Substitutions in a nanobody against chloroplast ribosomal protein L9

The target is chloroplastic 50S ribosomal protein L9 from Pentapetalae, possibly a single domain of it.

Target sequence: MHSSFRHMLSMFTFLQVKEEAQQLALIFETVGAFKVKRKGGKGKQIFGSVTAQDLVDIIKAQLQREVDKRVVDLPEIRETGEYIAELKLHPEVTARVKLNVSAN

Starting nanobody: EVQLVESGGGLVQPGGSLRLSCAASGRTDSIVAMGWFRQAPGKGRELVASINTGILRTYYPDSVEGRFTISRDNAKRMVYLQMNSLRAEDTAVYYCAAYSVDERGSPPVYWGQGTQVTVSS

Predicted structure:
Amino acid sequence: MHSSFRHMLSMFTFLQVKEEAQQLALIFETVGAFKVKRKGGKGKQIFGSVTAQDLVDIIKAQLQREVDKRVVDLPEIRETGEYIAELKLHPEVTARVKLNVSAN
Amino acid sequence: EVQLVESGGGLVQPGGSLRLSCAASGRTDSIVAMGWFRQAPGKGRELVASINTGILRTYYPDSVEGRFTISRDNAKRMVYLQMNSLRAEDTAVYYCAAYSVDERGSPPVYWGQGTQVTVSS
Repeated sequence: MHSSFRHMLSMFTFLQVKEEAQQLALIFETVGAFKVKRKGGKGKQIFGSVTAQDLVDIIKAQLQREVDKRVVDLPEIRETGEYIAELKLHPEVTARVKLNVSAN
Repeated sequence: EVQLVESGGGLVQPGGSLRLSCAASGRTDSIVAMGWFRQAPGKGRELVASINTGILRTYYPDSVEGRFTISRDNAKRMVYLQMNSLRAEDTAVYYCAAYSVDERGSPPVYWGQGTQVTVSS
């Protein structure tokens, strides 16, 4: 392979970042909600919380995908219920990840 | 604007190791990938490692797979290239690169000045 082709292929590979983010966002849109269980308290309350790191760990465990926890925008979760986290995977790609939080 | 400052190049024997560092400053919030390219005399720049932000995916061509490792310290805006089991054919100028999406209408990639790596017995 000529050196100019190697350079062009190198640049093409380096610039594929948005497409990879779009593919992961589509996966999140296609899968169902991730289930999270916590120790229950009074009513719908839970002990502890669900953090950005928890979500990153769940995604890695179930999909074998790594996401930087710093891109995760997660609402405060203190009760059982359904929640949506937003992951800014790329400046032009924000994924929506569904969570079902339930008590043990 | 992004500024990239490289360090860690030098002369090393075959089989040796080097760790390159790249500090990014300026408008770094729009950087979506960082990587290392190398250029041997008479050749074009070749990507030898990259890491995407957000997704944290890494890439290596076959020529360096298993020998080179890219890593990032996001808090310090640092990217590293650990080079192990170095060979004479790894001799090149190594450049840090940053891909930014906010620089539309101009080159979207920022480059450091390069650091020489020479592998010679």

Residues are numbered sequentially along each chain, with no antibody numbering scheme. Every structure and outcome here comes from a prediction, and none from a laboratory measurement.

The starting design lies along a helical stretch of the target. Binder A33, F37, L47, S50, A97, Y99 and V109 gather around target F14, while framework E46 forms a salt bridge with target R6. In CDR2, N52 and R57 engage target E20, and residues 54 to 56 meet target L24 and the E66 to D68 loop. Each mutant is built on and compared with the baseline, the best design so far.

Mutant 1. If you make S30Y+G54K+Y99F, predicted binding drops sharply. In the baseline, S30 in CDR1 has no stable contact, G54 makes a backbone hydrogen bond with target D68, and Y99 in CDR3 rests against target F14, L15 and V17. The mutant has no reliable pose, and this result alone cannot single out a cause.

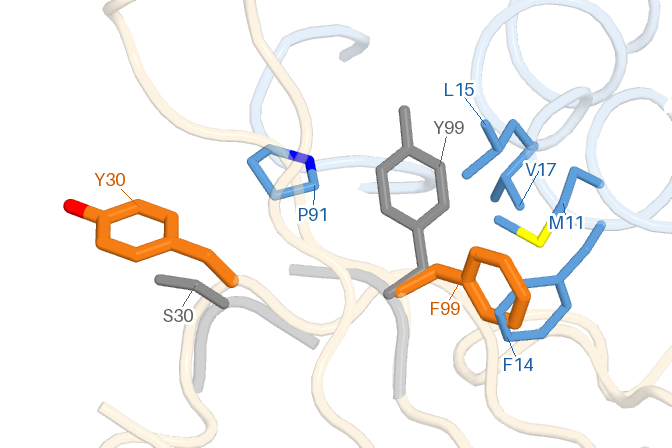
Y99F and S30Y overlaid on the baseline pose near target F14, L15, V17 and P91, with old side chains gray, new ones orange and target residues blue. Only one of the repeated predictions is pictured each time, with dashes for its possible hydrogen bonds; a bond that most other predictions lack is treated as absent in the text.

Mutant 2. For Y99F alone, the model expects binding to fall steeply. Phenylalanine keeps the ring that lies against target F14, L15 and V17 and removes only the hydroxyl, yet no dependable pose emerges. The old contacts do not explain this sensitivity, which could account for mutant 1.

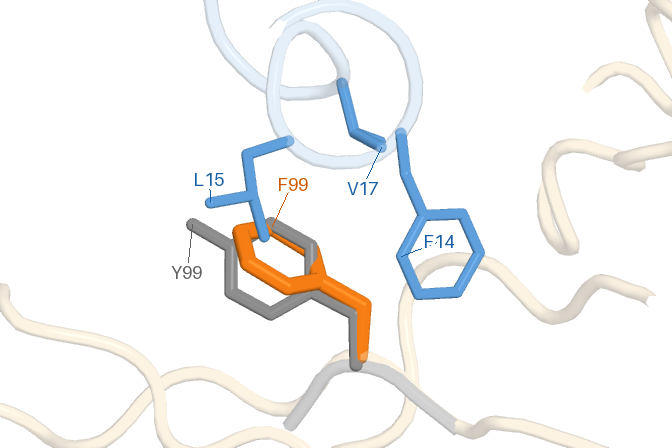
Y99F overlaid on the baseline pose beside target F14, L15 and V17.

Mutant 3. In terms of predicted binding, G54K+Y99F is a long step backward from the baseline. Lysine adds a positive side chain near target D68, but the placement remains uncertain. Since Y99F is damaging by itself here, we learn only that G54K does not rescue it.

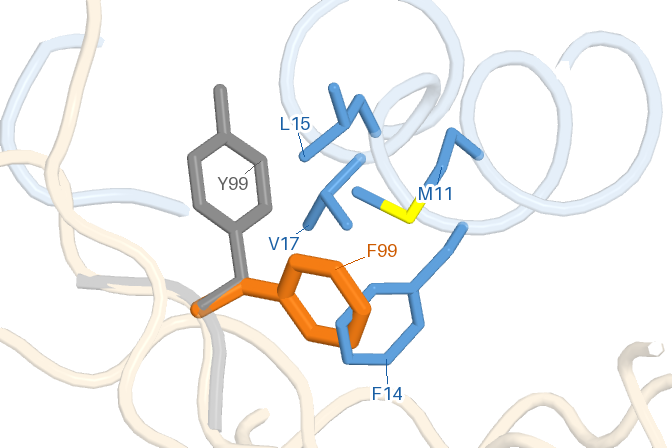
Y99F overlaid on the baseline pose among target M11, F14, L15 and V17.

Mutant 4. The S30Y+P107E mutant's affinity is estimated to be higher than the baseline's. Position 30 has no stable target contact before or after. In CDR3, P107 had none either, and E107 now sits near the similarly charged target E92. Binder V109 also loses touch with target F14. These contacts do not explain the gain, and neither substitution can take sole credit. Both are carried forward.

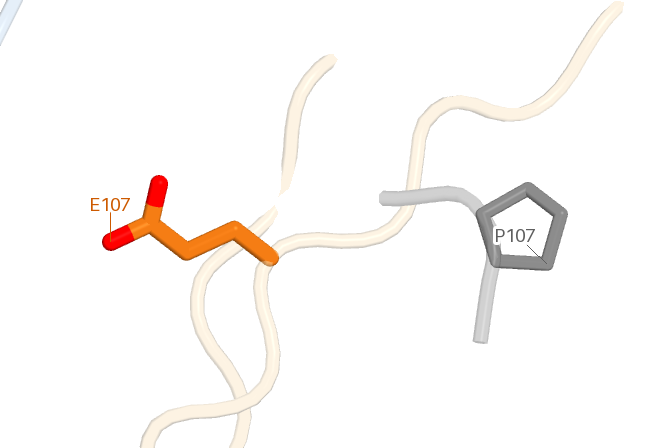
P107E, with the old binder overlaid on the new pose and no target residue near enough to draw.

Mutant 5. In the computational screen, I55F is predicted to weaken binding greatly. I55 in CDR2 fits against target E20 and L24, whereas the phenylalanine mutant cannot be placed with confidence. Both residues are hydrophobic, so the likely problem is shape: a broad ring may not fit where a compact, branched chain does.

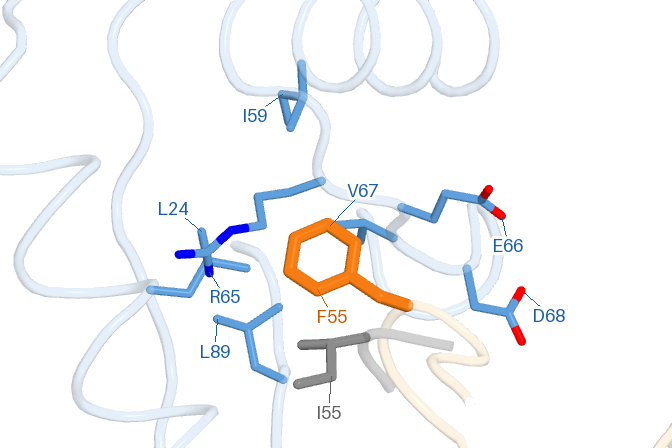
I55F overlaid on the baseline pose near target L24, E66, V67, D68 and L89.

Mutant 6. Set against the baseline, G35Q has far inferior predicted binding. G35, at the end of CDR1, only grazes target F14, and glutamine leaves no convincing pose. The absence of a side chain probably makes room for the target's ring, which a long polar residue would crowd.

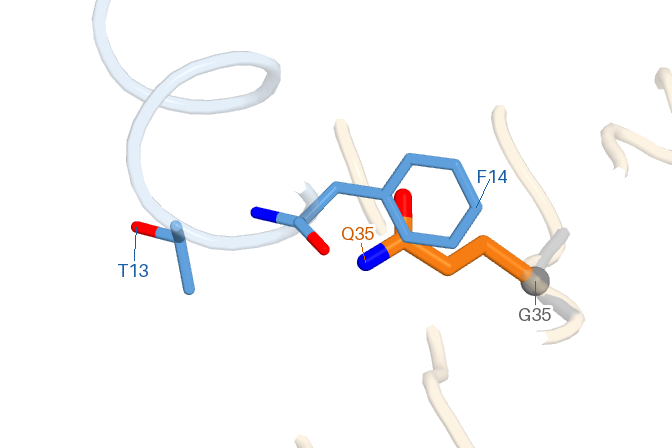
G35Q overlaid on the baseline pose beside target T13 and F14.

Mutant 7. If you make G54F, predicted binding goes up. The backbone hydrogen bond with target D68 survives, and the new ring reaches target V71, L89, H90 and P91. Covering this largely nonpolar patch plausibly drives the gain. Elsewhere, binder V32 loses contact with target H90, and binder R72 loses both its salt bridge with target D68 and its unfavorable proximity to target R70. F54 joins the baseline.

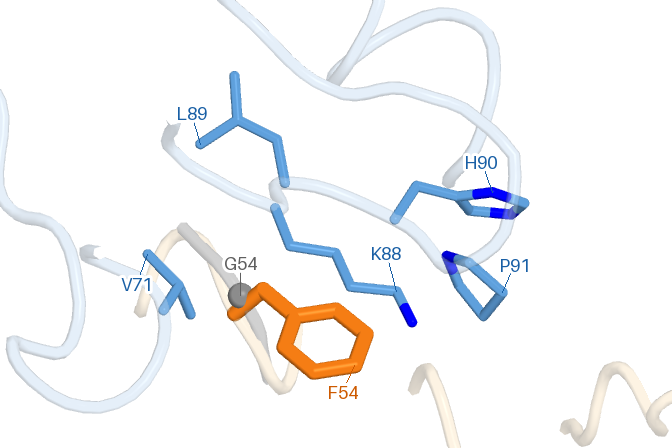
G54F beside target V71, K88, L89, H90 and P91.

Mutant 8. For I55P, the model expects a large fall in binding. I55 now touches target E20, A21 and L24, and with proline the complex has no trustworthy arrangement. Proline shortens the side chain's reach and constrains the backbone, which may disturb the neighboring hydrogen bond from position 54 to target D68.

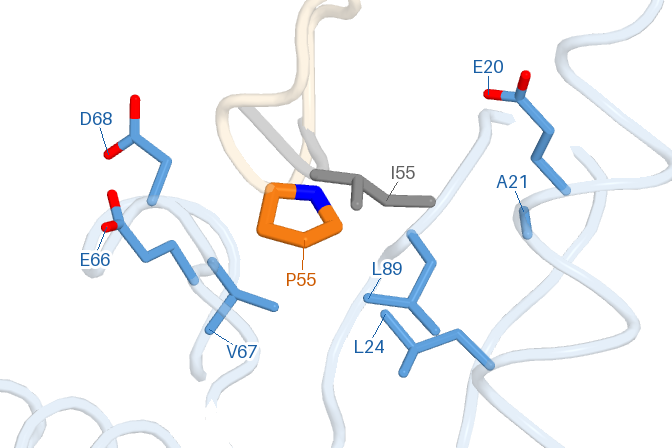
I55P overlaid on the baseline pose near target E20, A21, L24 and D68.

Mutant 9. In terms of predicted binding, F54L+Y99F is an improvement over the baseline. L54 keeps the backbone bond to target D68 and the packing with V71 and L89, but gives up H90 and P91. F99 touches target F14, L15 and V17, as tyrosine did, and binder R72 again approaches target R70. The contacts offer no clear reason for the gain. Still, Y99F was harmful in the starting design, so its effect evidently depends on the surrounding sequence. Both substitutions stay.

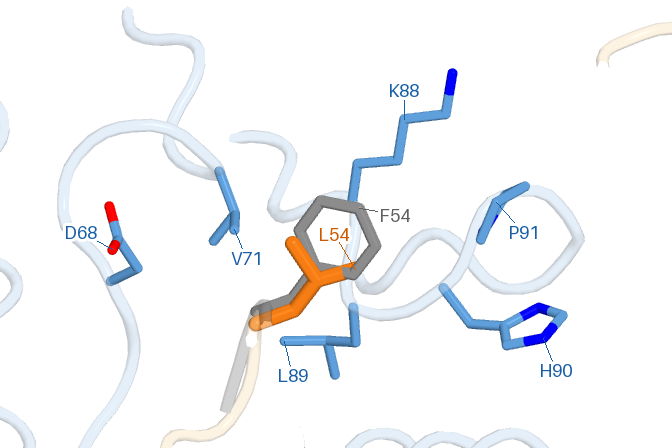
F54L near target D68, V71, L89, H90 and P91.

Mutant 10. The affinity of L56R+V109L is estimated to be far below the baseline's. L56 lies along target E66, V67 and D68, and V109 in CDR3 now touches target M11. Arginine might seem suited to that acidic loop, but no reliable pose results. Lost leucine packing or extra bulk at 109 could be responsible.

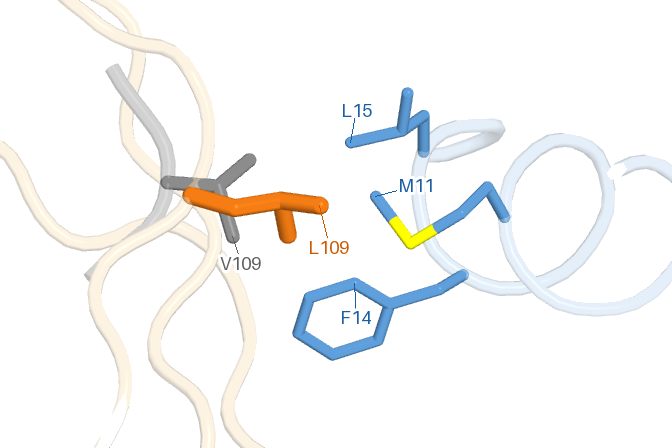
V109L overlaid on the baseline pose near target M11, F14 and L15.

Mutant 11. The screen predicts that F99R weakens binding severely. Arginine still touches target F14 and L15 and hydrogen bonds to their backbone, but loses V17. Binder E107 gains a hydrogen bond to target H90 and V109 regains target F14, while binder R57 comes near the like-charged target R65. In the framework, F37 loses target S10, and L47 loses target T13 and its backbone bond to S10. The long, charged side chain seems to shift the binder at a cost the new bonds cannot repay.

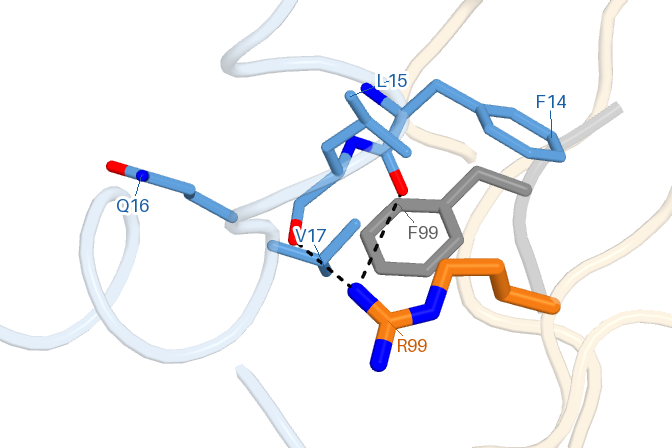
F99R beside target F14, L15, Q16 and V17.

Mutant 12. Compared with the baseline, L54W is far inferior in modelled binding. Leucine sits against target V71 and L89, while tryptophan gives no credible pose. Phenylalanine fitted here earlier, so the larger double ring may simply exceed the available space.

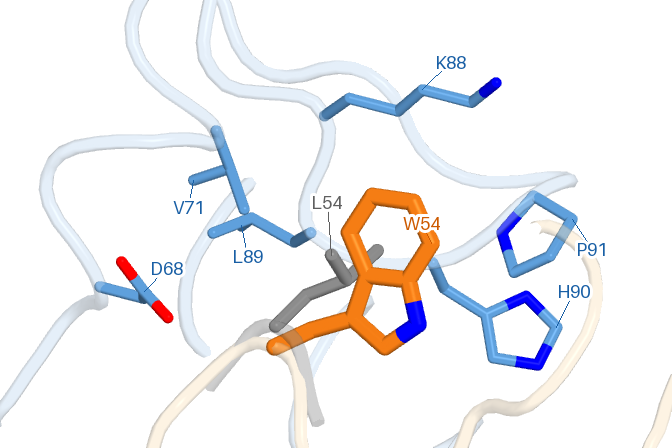
L54W near target D68, V71, L89, H90 and P91.

Mutant 13. If you make L54Y+R57K+V109G, expected binding goes down a long way. The baseline has L54 against target V71 and L89, R57 in a salt bridge with target E20, and V109 against target M11. The mutant adds bulk at the first site, reshapes the positive group at the second and removes the side chain at the third. Its pose is unresolved, and any of the three could be the cause.

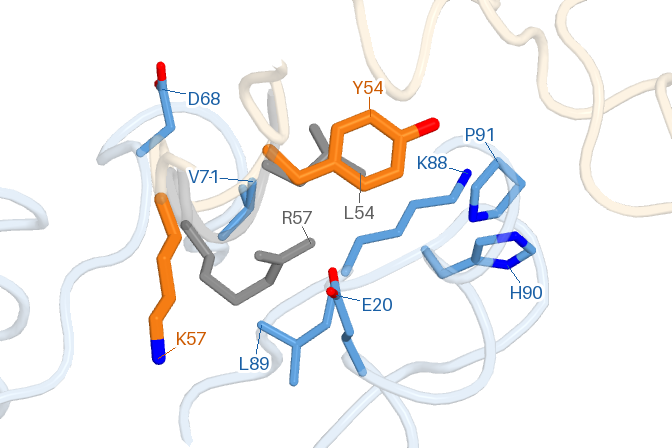
L54Y and R57K overlaid on the baseline pose near target E20, D68, V71 and L89.

Mutant 14. For L56K+R57L, the model expects binding to fall heavily. The pair replaces the leucine along target E66 to D68 with a charged residue and removes the charge that pairs with target E20. No dependable pose remains. Moving the positive charge one position along apparently does not preserve its role, though the two effects cannot be separated.

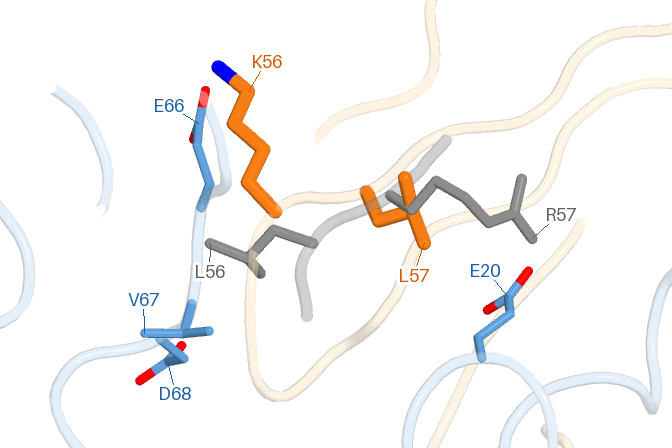
L56K and R57L overlaid on the baseline pose near target E20, E66, V67 and D68.

Mutant 15. In terms of predicted binding, V32Y+R57N is a major step backward. V32 in CDR1 touches target V17 and P91, where tyrosine may be too large, and the short, neutral asparagine cannot reproduce R57's salt bridge with target E20. The model finds no firm placement, and either change could explain it.

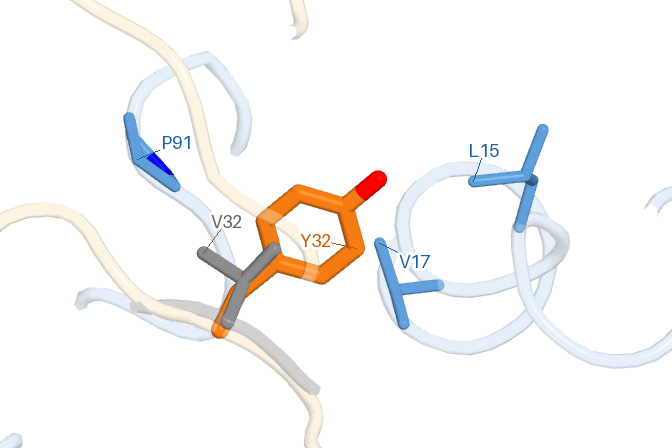
V32Y overlaid on the baseline pose near target L15, V17 and P91.

Mutant 16. The N52E+L54F mutant's estimated affinity is much lower than the baseline's. N52 touches target V17 and hydrogen bonds to target E20, so glutamate would bring two negative charges together. With no reliable pose, that repulsion is an inference. It is the likelier cause because F54 was previously accommodated against target V71 and L89, although alongside Y99.

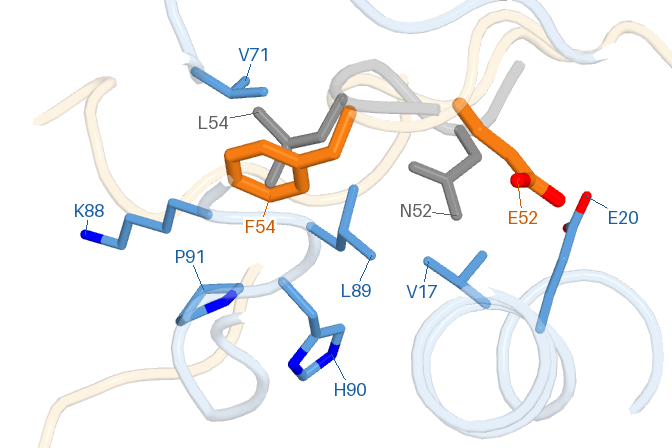
L54F and N52E near target V17, E20, V71 and L89.

Mutant 17. In the computational screen, L54K+Y59H+F99H is predicted to strengthen binding. K54 keeps the backbone bond to target D68 and the packing with V71 and L89, presumably through its hydrocarbon stem. In CDR2, H59 retains tyrosine's contact with target T13 and adds a hydrogen bond to target E20. H99 stays against target F14 and L15 but loses V17, and binder L47 loses target F14. The new hydrogen bond may help, but no substitution is tested alone. All three are kept.

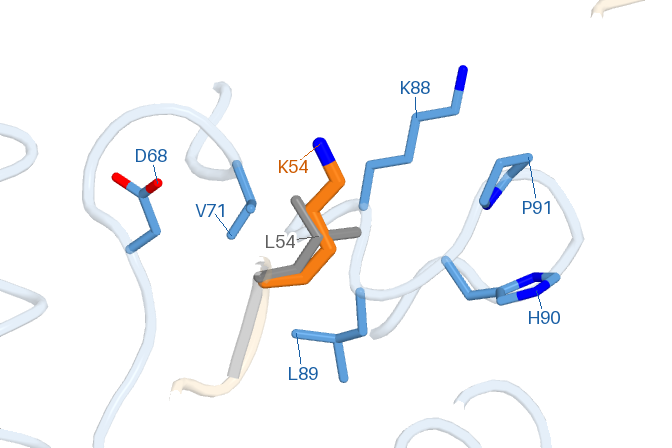
L54K near target D68, V71, L89, H90 and P91.

Mutant 17 is the best design overall. It differs from the start by S30Y+G54K+Y59H+Y99H+P107E, and it has a confidently modelled interface and far better predicted binding.

Final nanobody: EVQLVESGGGLVQPGGSLRLSCAASGRTDYIVAMGWFRQAPGKGRELVASINTKILRTHYPDSVEGRFTISRDNAKRMVYLQMNSLRAEDTAVYYCAAHSVDERGSEPVYWGQGTQVTVSS

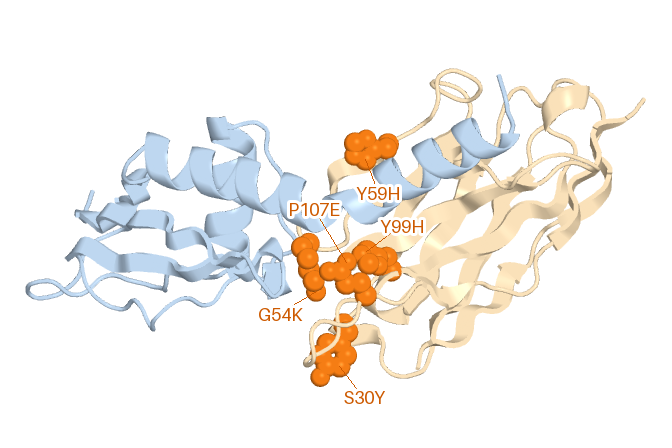
The final complex, with the target pale blue, the binder pale orange and side chains that differ from the start as orange spheres.

The predictions favor a binder that surrounds target F14 while leaving it room. Binder A33, F37, S50 and A97 supply that setting, and glycine is preferred to glutamine at 35. Position 99 does best with a ring against target F14 and L15: tyrosine, phenylalanine or histidine, depending on the other substitutions. The framework extends the interface, with E46 at target R6, R45 at H7, L47 at S10 and T13, and W111 at M11.

Around target E20, the favored design offers hydrogen bonds from N52 and H59 and keeps R57, which touches E20 although its salt bridge is absent from the final model. Position 54 keeps its backbone bond to target D68 and benefits from a medium-sized side chain that covers target V71 and L89, as phenylalanine, leucine and lysine do. Compact hydrophobic residues remain at 55, against target L24, and at 56, along the E66 to D68 loop.

The predictions argue clearly against glutamine at 35, tryptophan at 54, phenylalanine or proline at 55 and arginine at 99. They also discourage an acid at 52, a positive charge at 56, a large ring at 32 and replacing R57 or V109, though that evidence comes only from combined substitutions.